# A nanobody against enamine/imine deaminase

The target is enamine/imine deaminase: MSRTLSTENAPAAIGPYVQGVDLGSMIITSGQIPVDPKTGDVPEDVAAQARQSLENVKAIVESAGLKVGDIVKTTVFVKDLNDFATVNAAYEAFFTEHKATFPARSCVEVARLPKDVKIEIEAIAVRR

The starting nanobody, numbered sequentially along its chain: QVQLVETGGGLVQAGGSLRLSCATSGFTFSKYDMGWYRQAPGKERELVASITRSGKTKYADSVKGRFTISRDNAKNTISLEMNSLKPDDTAVYYCNIEDVHGGPYDNWGQGTQVTVSS

Structure prediction before any mutation:
């Protein structure tokens, strides 16, 4: 039986989806665009956007009692792959700051993201 | 259940003004970003203006400088002041929650008709 994850520390879900699902042994997050859950604002800078998306993912993972280090897979959607080096640096810094090993990753360019943001990140974490 | 009730539409001559209002219920209004949308006959619904829960606003190029979105968290309402109206502004106007996954929340109110005559 799965459980819905919900936290005020990530953008609220309104519509036919949830912030994340806890399957017991693993959790899956919805894609996180870089909306600040307190203000609704999106940073202009793509590095700041990458950080905010990862912070939103972290909030959902932590709401299940897990840590950044428990993330085993990410999918990174970018508007423009020319931003990859900048996104990659922010991503590396995030996992390094949490003393986490790097998860498996996909990174793809997409035609358009919600709110015309530059990045969206989803994650899978496992409970050990 | 989310409810959205738009009012304030009507018939107005070009160059005129209208103020639309949206009463909301069924959710914690202060925690959500909001937008005004419009749909002209035969056209797709388009975002006209948005306002974050912190009050930051964005506008479609076609209305920038003429329309002003605002929110009142105490009354759970949003408003759209429309000045210098043009016939091209004729549409049904809708308010909605801005969903971070795909634009507007997919349950709409009845809308309010704005008709701008030349």
């Amino acid at each position: 039986m799965s459980r819905t994850l919900s936290t005020e520390n990530a953008p609220a879900a309104i519509g036919p989806y949830v912030q994340g699902v806890d399957l017991g042994s693993m959790i899956i997050t919805s894609g996180q665009i870089p909306v600040d859950p307190k203000t609704g604002d999106v940073p202009e800078d793509v590095a700041a956007q990458a950080r905010q998306s990862l912070e939103n993912v972290k909030a959902i993972v932590e709401s299940a009692g897990l840590k950044v280090g428990d993330i085993v897979k990410t999918t990174v959607f970018v508007k423009d792959l020319n931003d990859f080096a900048t996104v990659n640096a922010a991503y590396e810094a995030f996992f390094t700051e949490h003393k986490a090993t790097f998860p498996a990753r996909s990174c793809v360019e997409v035609a358009r993201l919600p709110k015309d943001v530059k990045i969206e990140i989803e994650a899978i974490a496992v409970r050990r | 259940q989310v409810q959205l009730v738009e009012t304030g539409g009507g018939l107005v001559q070009a160059g005129g003004s209208l103020r639309l209002s949206c009463a909301t219920s069924g959710f914690t209004f202060s925690k959500y970003d909001m937008g005004w949308y419009r749909q002209a006959p035969g056209k797709e619904r388009e975002l006209v203006a948005s306002i974050t829960r912190s009050g930051k606003t964005k506008y479609a190029d076609s209305v920038k400088g003429r329309f002003t979105i605002s929110r009142d968290n105490a009354k759970n309402t949003i408003s759209l002041e429309m000045n210098s109206l043009k016939p091209d502004d004729t549409a049904v106007y809708y308010c909605n929650i801005e969903d971070v996954h795909g634009g507007p929340y997919d349950n709409w109110g009845q809308g309010t008709q704005v008709t701008v005559s030349s």

All structures and binding outcomes here are computed, not measured.

## The CDR loops around target I14 and K115

Our model estimates that Y32->H/D99->E diminishes binding. Binder Y32 in CDR1 rests on target A12 and I14, while D99 in CDR3 touches I14 and hydrogen-bonds to Y17. The variant yields no reliable complex in which to examine either replacement, and we keep the starting design.

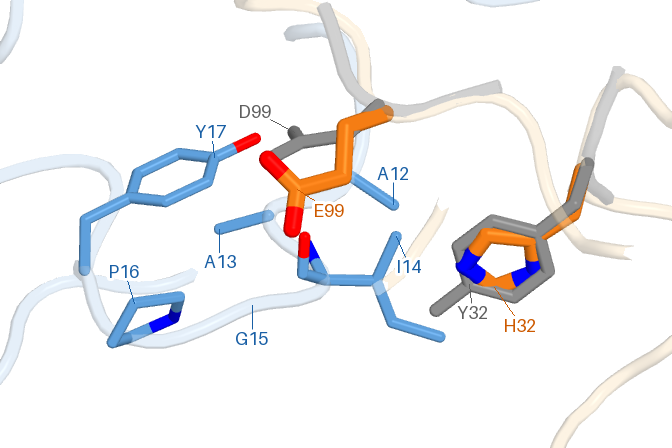
Y32->H/D99->E beside target A12 to Y17, with old side chains gray, new ones orange and target residues blue. These views use one predicted model apiece and draw its polar contacts as dashes; some don't hold up in repeat predictions, and the text doesn't count them.

Y32->F/T52->V makes predicted binding much stronger and becomes the working design. F32, lacking the hydroxyl, contacts target A13 as well as A12 and I14. In CDR2, V52 gives up threonine's hydrogen bonds to target T39 and D41 but stays against G40. Binder F27 also reaches I14, and H101 gains a hydrogen bond to target Y17. Better nonpolar packing may outweigh the lost bonds, though neither replacement can take sole credit.

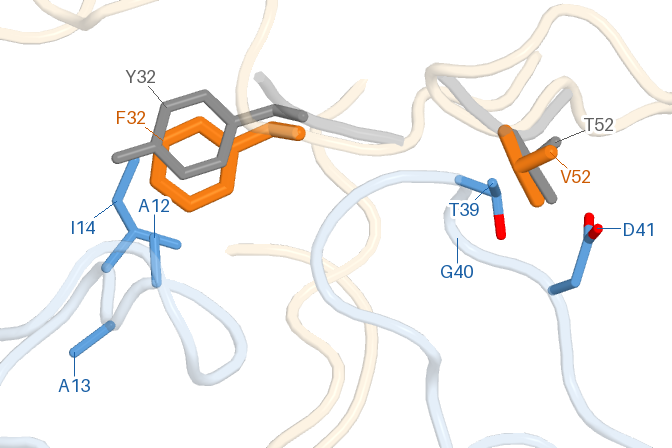
Y32->F/T52->V with target A12 to I14 and T39 to D41.

Modelled binding improves after D33->E/G102->M, and both are carried forward. Binder E33 in CDR1 preserves the salt bridge to target K115, although E98 loses its own. In CDR3, G102 only grazed target P114, whereas M102 lies against P16, a plausible hydrophobic gain.

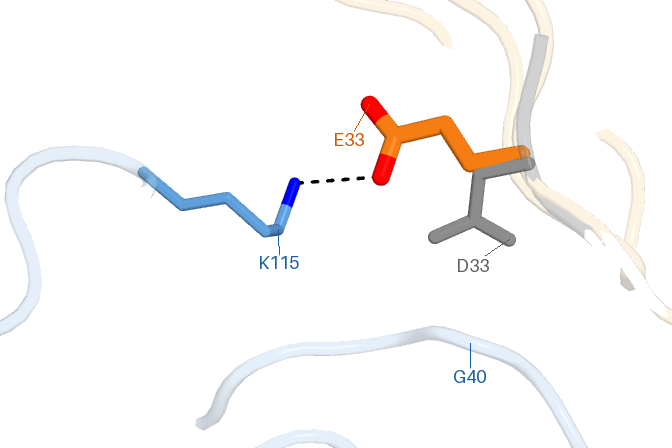
D33->E with target G40 and K115.

## CDR2 and its neighbours

The model estimates that S54->Y/I97->M sharply diminishes binding, so it is dropped. Binder S54 in CDR2 hydrogen-bonds to target T39 and D41, and I97 in CDR3 leans on I14. A tyrosine may crowd that close approach, but without a credible docked structure this is conjecture.

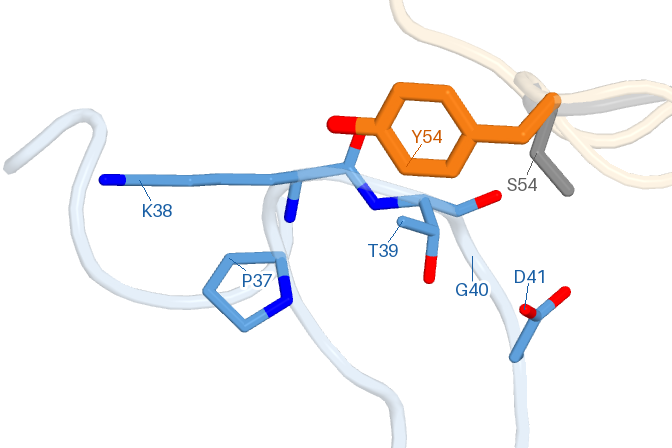
S54->Y, overlaid on the earlier design's pose, with target P37 to D41.

V52->A/K56->R makes predicted binding weaker. Binder R56 forms a salt bridge with target D41, which lysine hardly reached. However, A52 loses valine's packing on G40, and binder S54 loses a hydrogen bond to T39. The new charge pair apparently cannot offset a looser CDR2, and the working design stands.

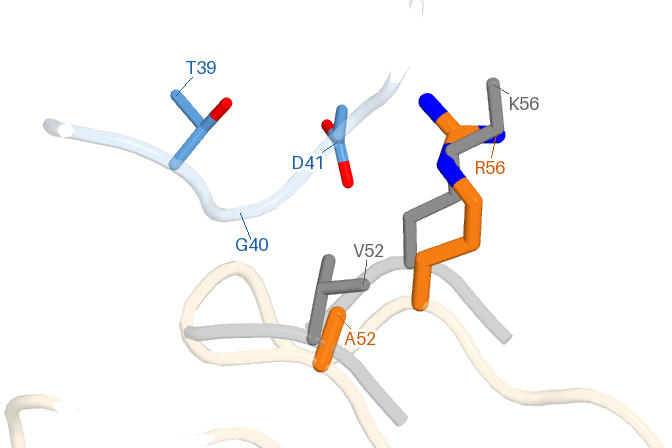
V52->A/K56->R with target T39, G40 and D41.

## Side chains facing target I14

Computed binding deteriorates badly after D99->L/Y105->D, and no dependable pose emerges. Leucine cannot make D99's hydrogen bonds to target Y17 and the I14 backbone, while aspartate at CDR3 position 105 puts a charge where a ring covered I14. Either could explain why the pair is discarded.

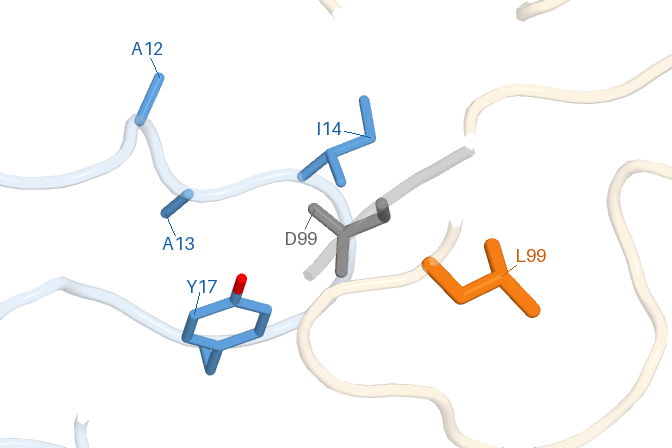
D99->L with target A12, A13, I14 and Y17.

Our model estimates that F32->A alone greatly diminishes binding. A methyl group cannot span target A12, A13 and I14 as the ring does, and the complex is no longer placed with confidence. This single replacement argues that the binder depends on bulk here, so F32 stays.

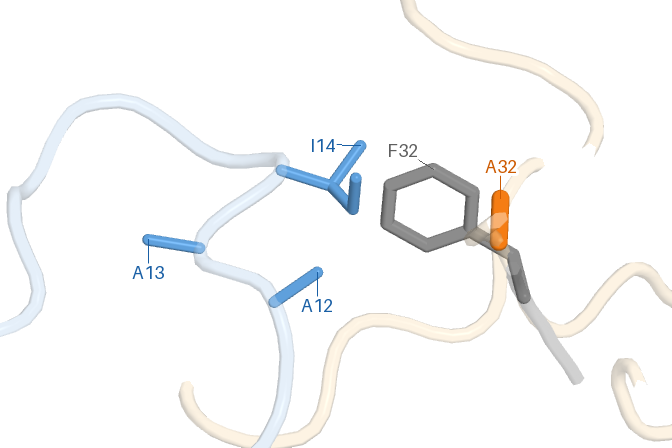
F32->A with target A12, A13 and I14.

## Along the target's I33 to D41 loop

V52->W/V100->Y makes predicted binding far weaker and is set aside. Binder W52 keeps target G40 and adds D41. In CDR3, V100 sat against target P11, I33 and V35, and Y100 loses I33. The rings may be too large, but these modest contact changes do not explain so steep a fall.

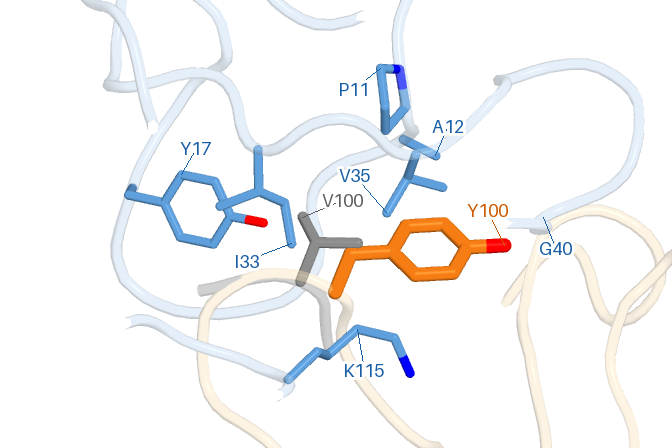
V100->Y with target P11, A12, Y17, I33, V35, G40 and K115.

Modelled binding deteriorates after S54->T/Y105->H, so neither is kept. Binder H105 still touches target I14. T54 rests on T39 but loses all of serine's hydrogen bonds, including the one between the two backbones. Its extra methyl may hold the loops apart.

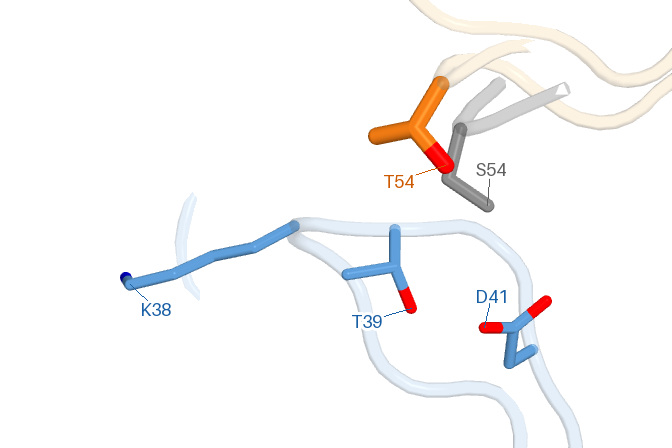
S54->T with target K38, T39 and D41.

The model estimates that R53->I boosts binding, giving a new working design. This CDR2 residue loses its hydrogen bond to the backbone of target P37, keeps its main-chain bond to T39 and now packs against that threonine. Binder K31 and Y105 also gain packing on target E8 and G15, respectively. A compact hydrophobe seems to suit this spot better than a flexible cation.

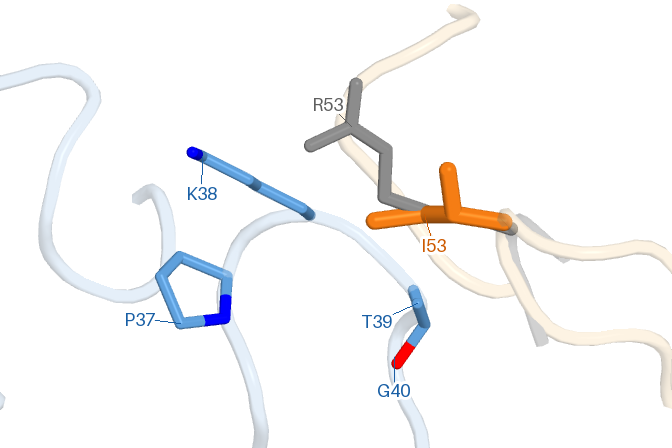
R53->I with target P37 to G40.

## CDR1 and CDR3 over target P11 to Y17

F32->D/K56->R makes predicted binding much weaker, with no trustworthy pose, and is not adopted. Binder K56 was only brushing target D41, whereas F32 covered A12 to I14. Given the alanine result, the likelier cause is losing that ring, here for a charge on a nonpolar surface.

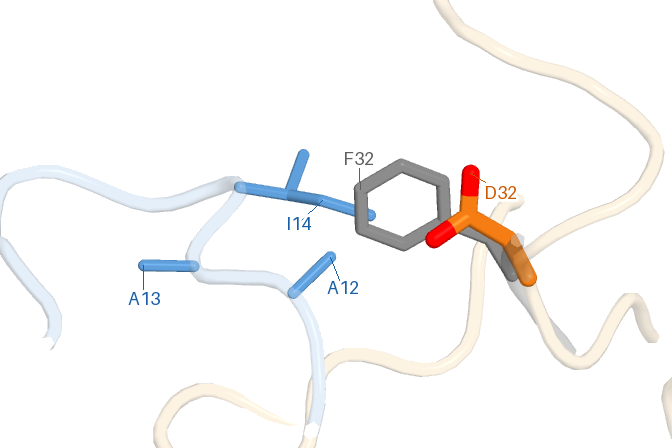
F32->D with target A12, A13 and I14.

Computed binding deteriorates after F27->I/V100->M, leaving the working design unchanged. In CDR1, I27 scarcely reaches target I14, which phenylalanine covered. Binder M100 keeps target P11 and I33 but trades V35 for Y17, while H101 and Y105 lose some packing. Hydrophobicity alone seems insufficient without the matching shape.

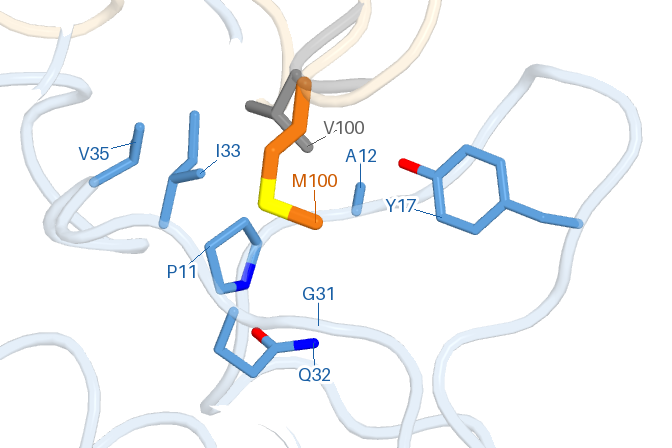
V100->M with target P11, A12, Y17, G31 to I33 and V35.

Our model estimates that S54->G/H101->Y boosts binding, and this becomes the working design. In CDR3, Y101 retains histidine's packing on target Y17 and G31 and its hydrogen bond to the G31 backbone, then extends to P114. Binder G54 keeps only the main-chain bond to target T39, suggesting that serine's hydroxyl is dispensable. The larger ring may drive the gain, which comes despite binder V100 losing target P11 and D99 losing its bond to I14.

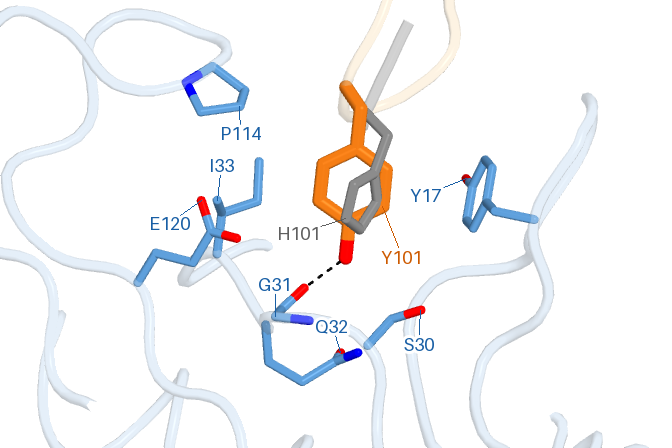
H101->Y with target Y17, S30 to I33, P114 and E120.

D99->S/V100->I makes predicted binding weaker and is passed over. Binder S99 is apparently too short, losing the hydrogen bond to target Y17 and most contact with I14 and Y17. I100 keeps target I33 but exchanges V35 for K115.

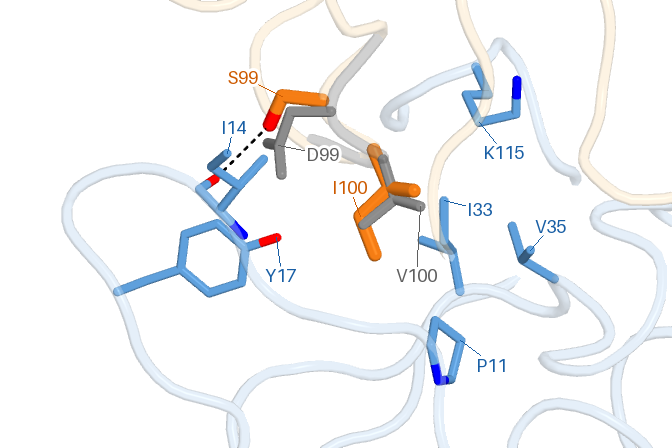
D99->S/V100->I with target P11, I14, Y17, I33, V35 and K115.

Modelled binding deteriorates steeply after F27->I/D99->M, and no convincing complex forms. The binder gives up both a ring on target I14 and the carboxylate that bonds to Y17, probably a double cost. The working design is retained.

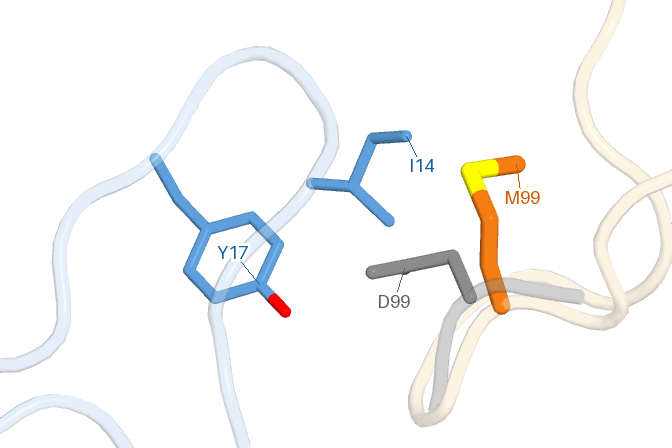
D99->M with target I14 and Y17.

## What the target wants

The best design carries Y32->F/D33->E/T52->V/R53->I/S54->G/H101->Y/G102->M. It has a confidently modelled interface and is predicted to bind far better than the start.

Its sequence: QVQLVETGGGLVQAGGSLRLSCATSGFTFSKFEMGWYRQAPGKERELVASIVIGGKTKYADSVKGRFTISRDNAKNTISLEMNSLKPDDTAVYYCNIEDVYMGPYDNWGQGTQVTVSS

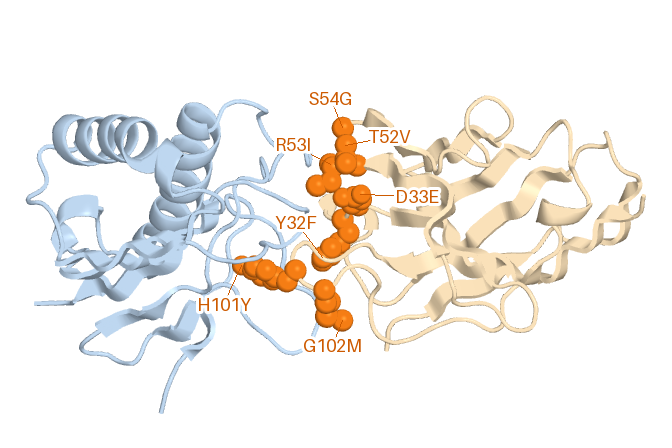
The final complex, with the target pale blue, the binder pale orange and side chains that differ from the start as orange spheres.

The predictions favor nonpolar cover for target I14, from binder F27, I97, Y105 and especially F32. In CDR3 they favor aspartate at 99 to bond with target Y17, valine at 100 against I33 and V35, and tyrosine at 101 reaching P114. M102 is retained, though its P16 contact is absent from the final model. Binder K31 and E33 supply opposite charges to target E8 and K115.

Against target T39 and G40, the preferred CDR2 has valine at 52, isoleucine at 53 and a tiny residue at 54 that preserves the backbone hydrogen bond.

The predictions argue against shrinking or charging binder position 32, replacing D99, and putting large rings at 52, 54 or 100. Only F32->A and R53->I were tested alone, so the other preferences are inferred from paired replacements.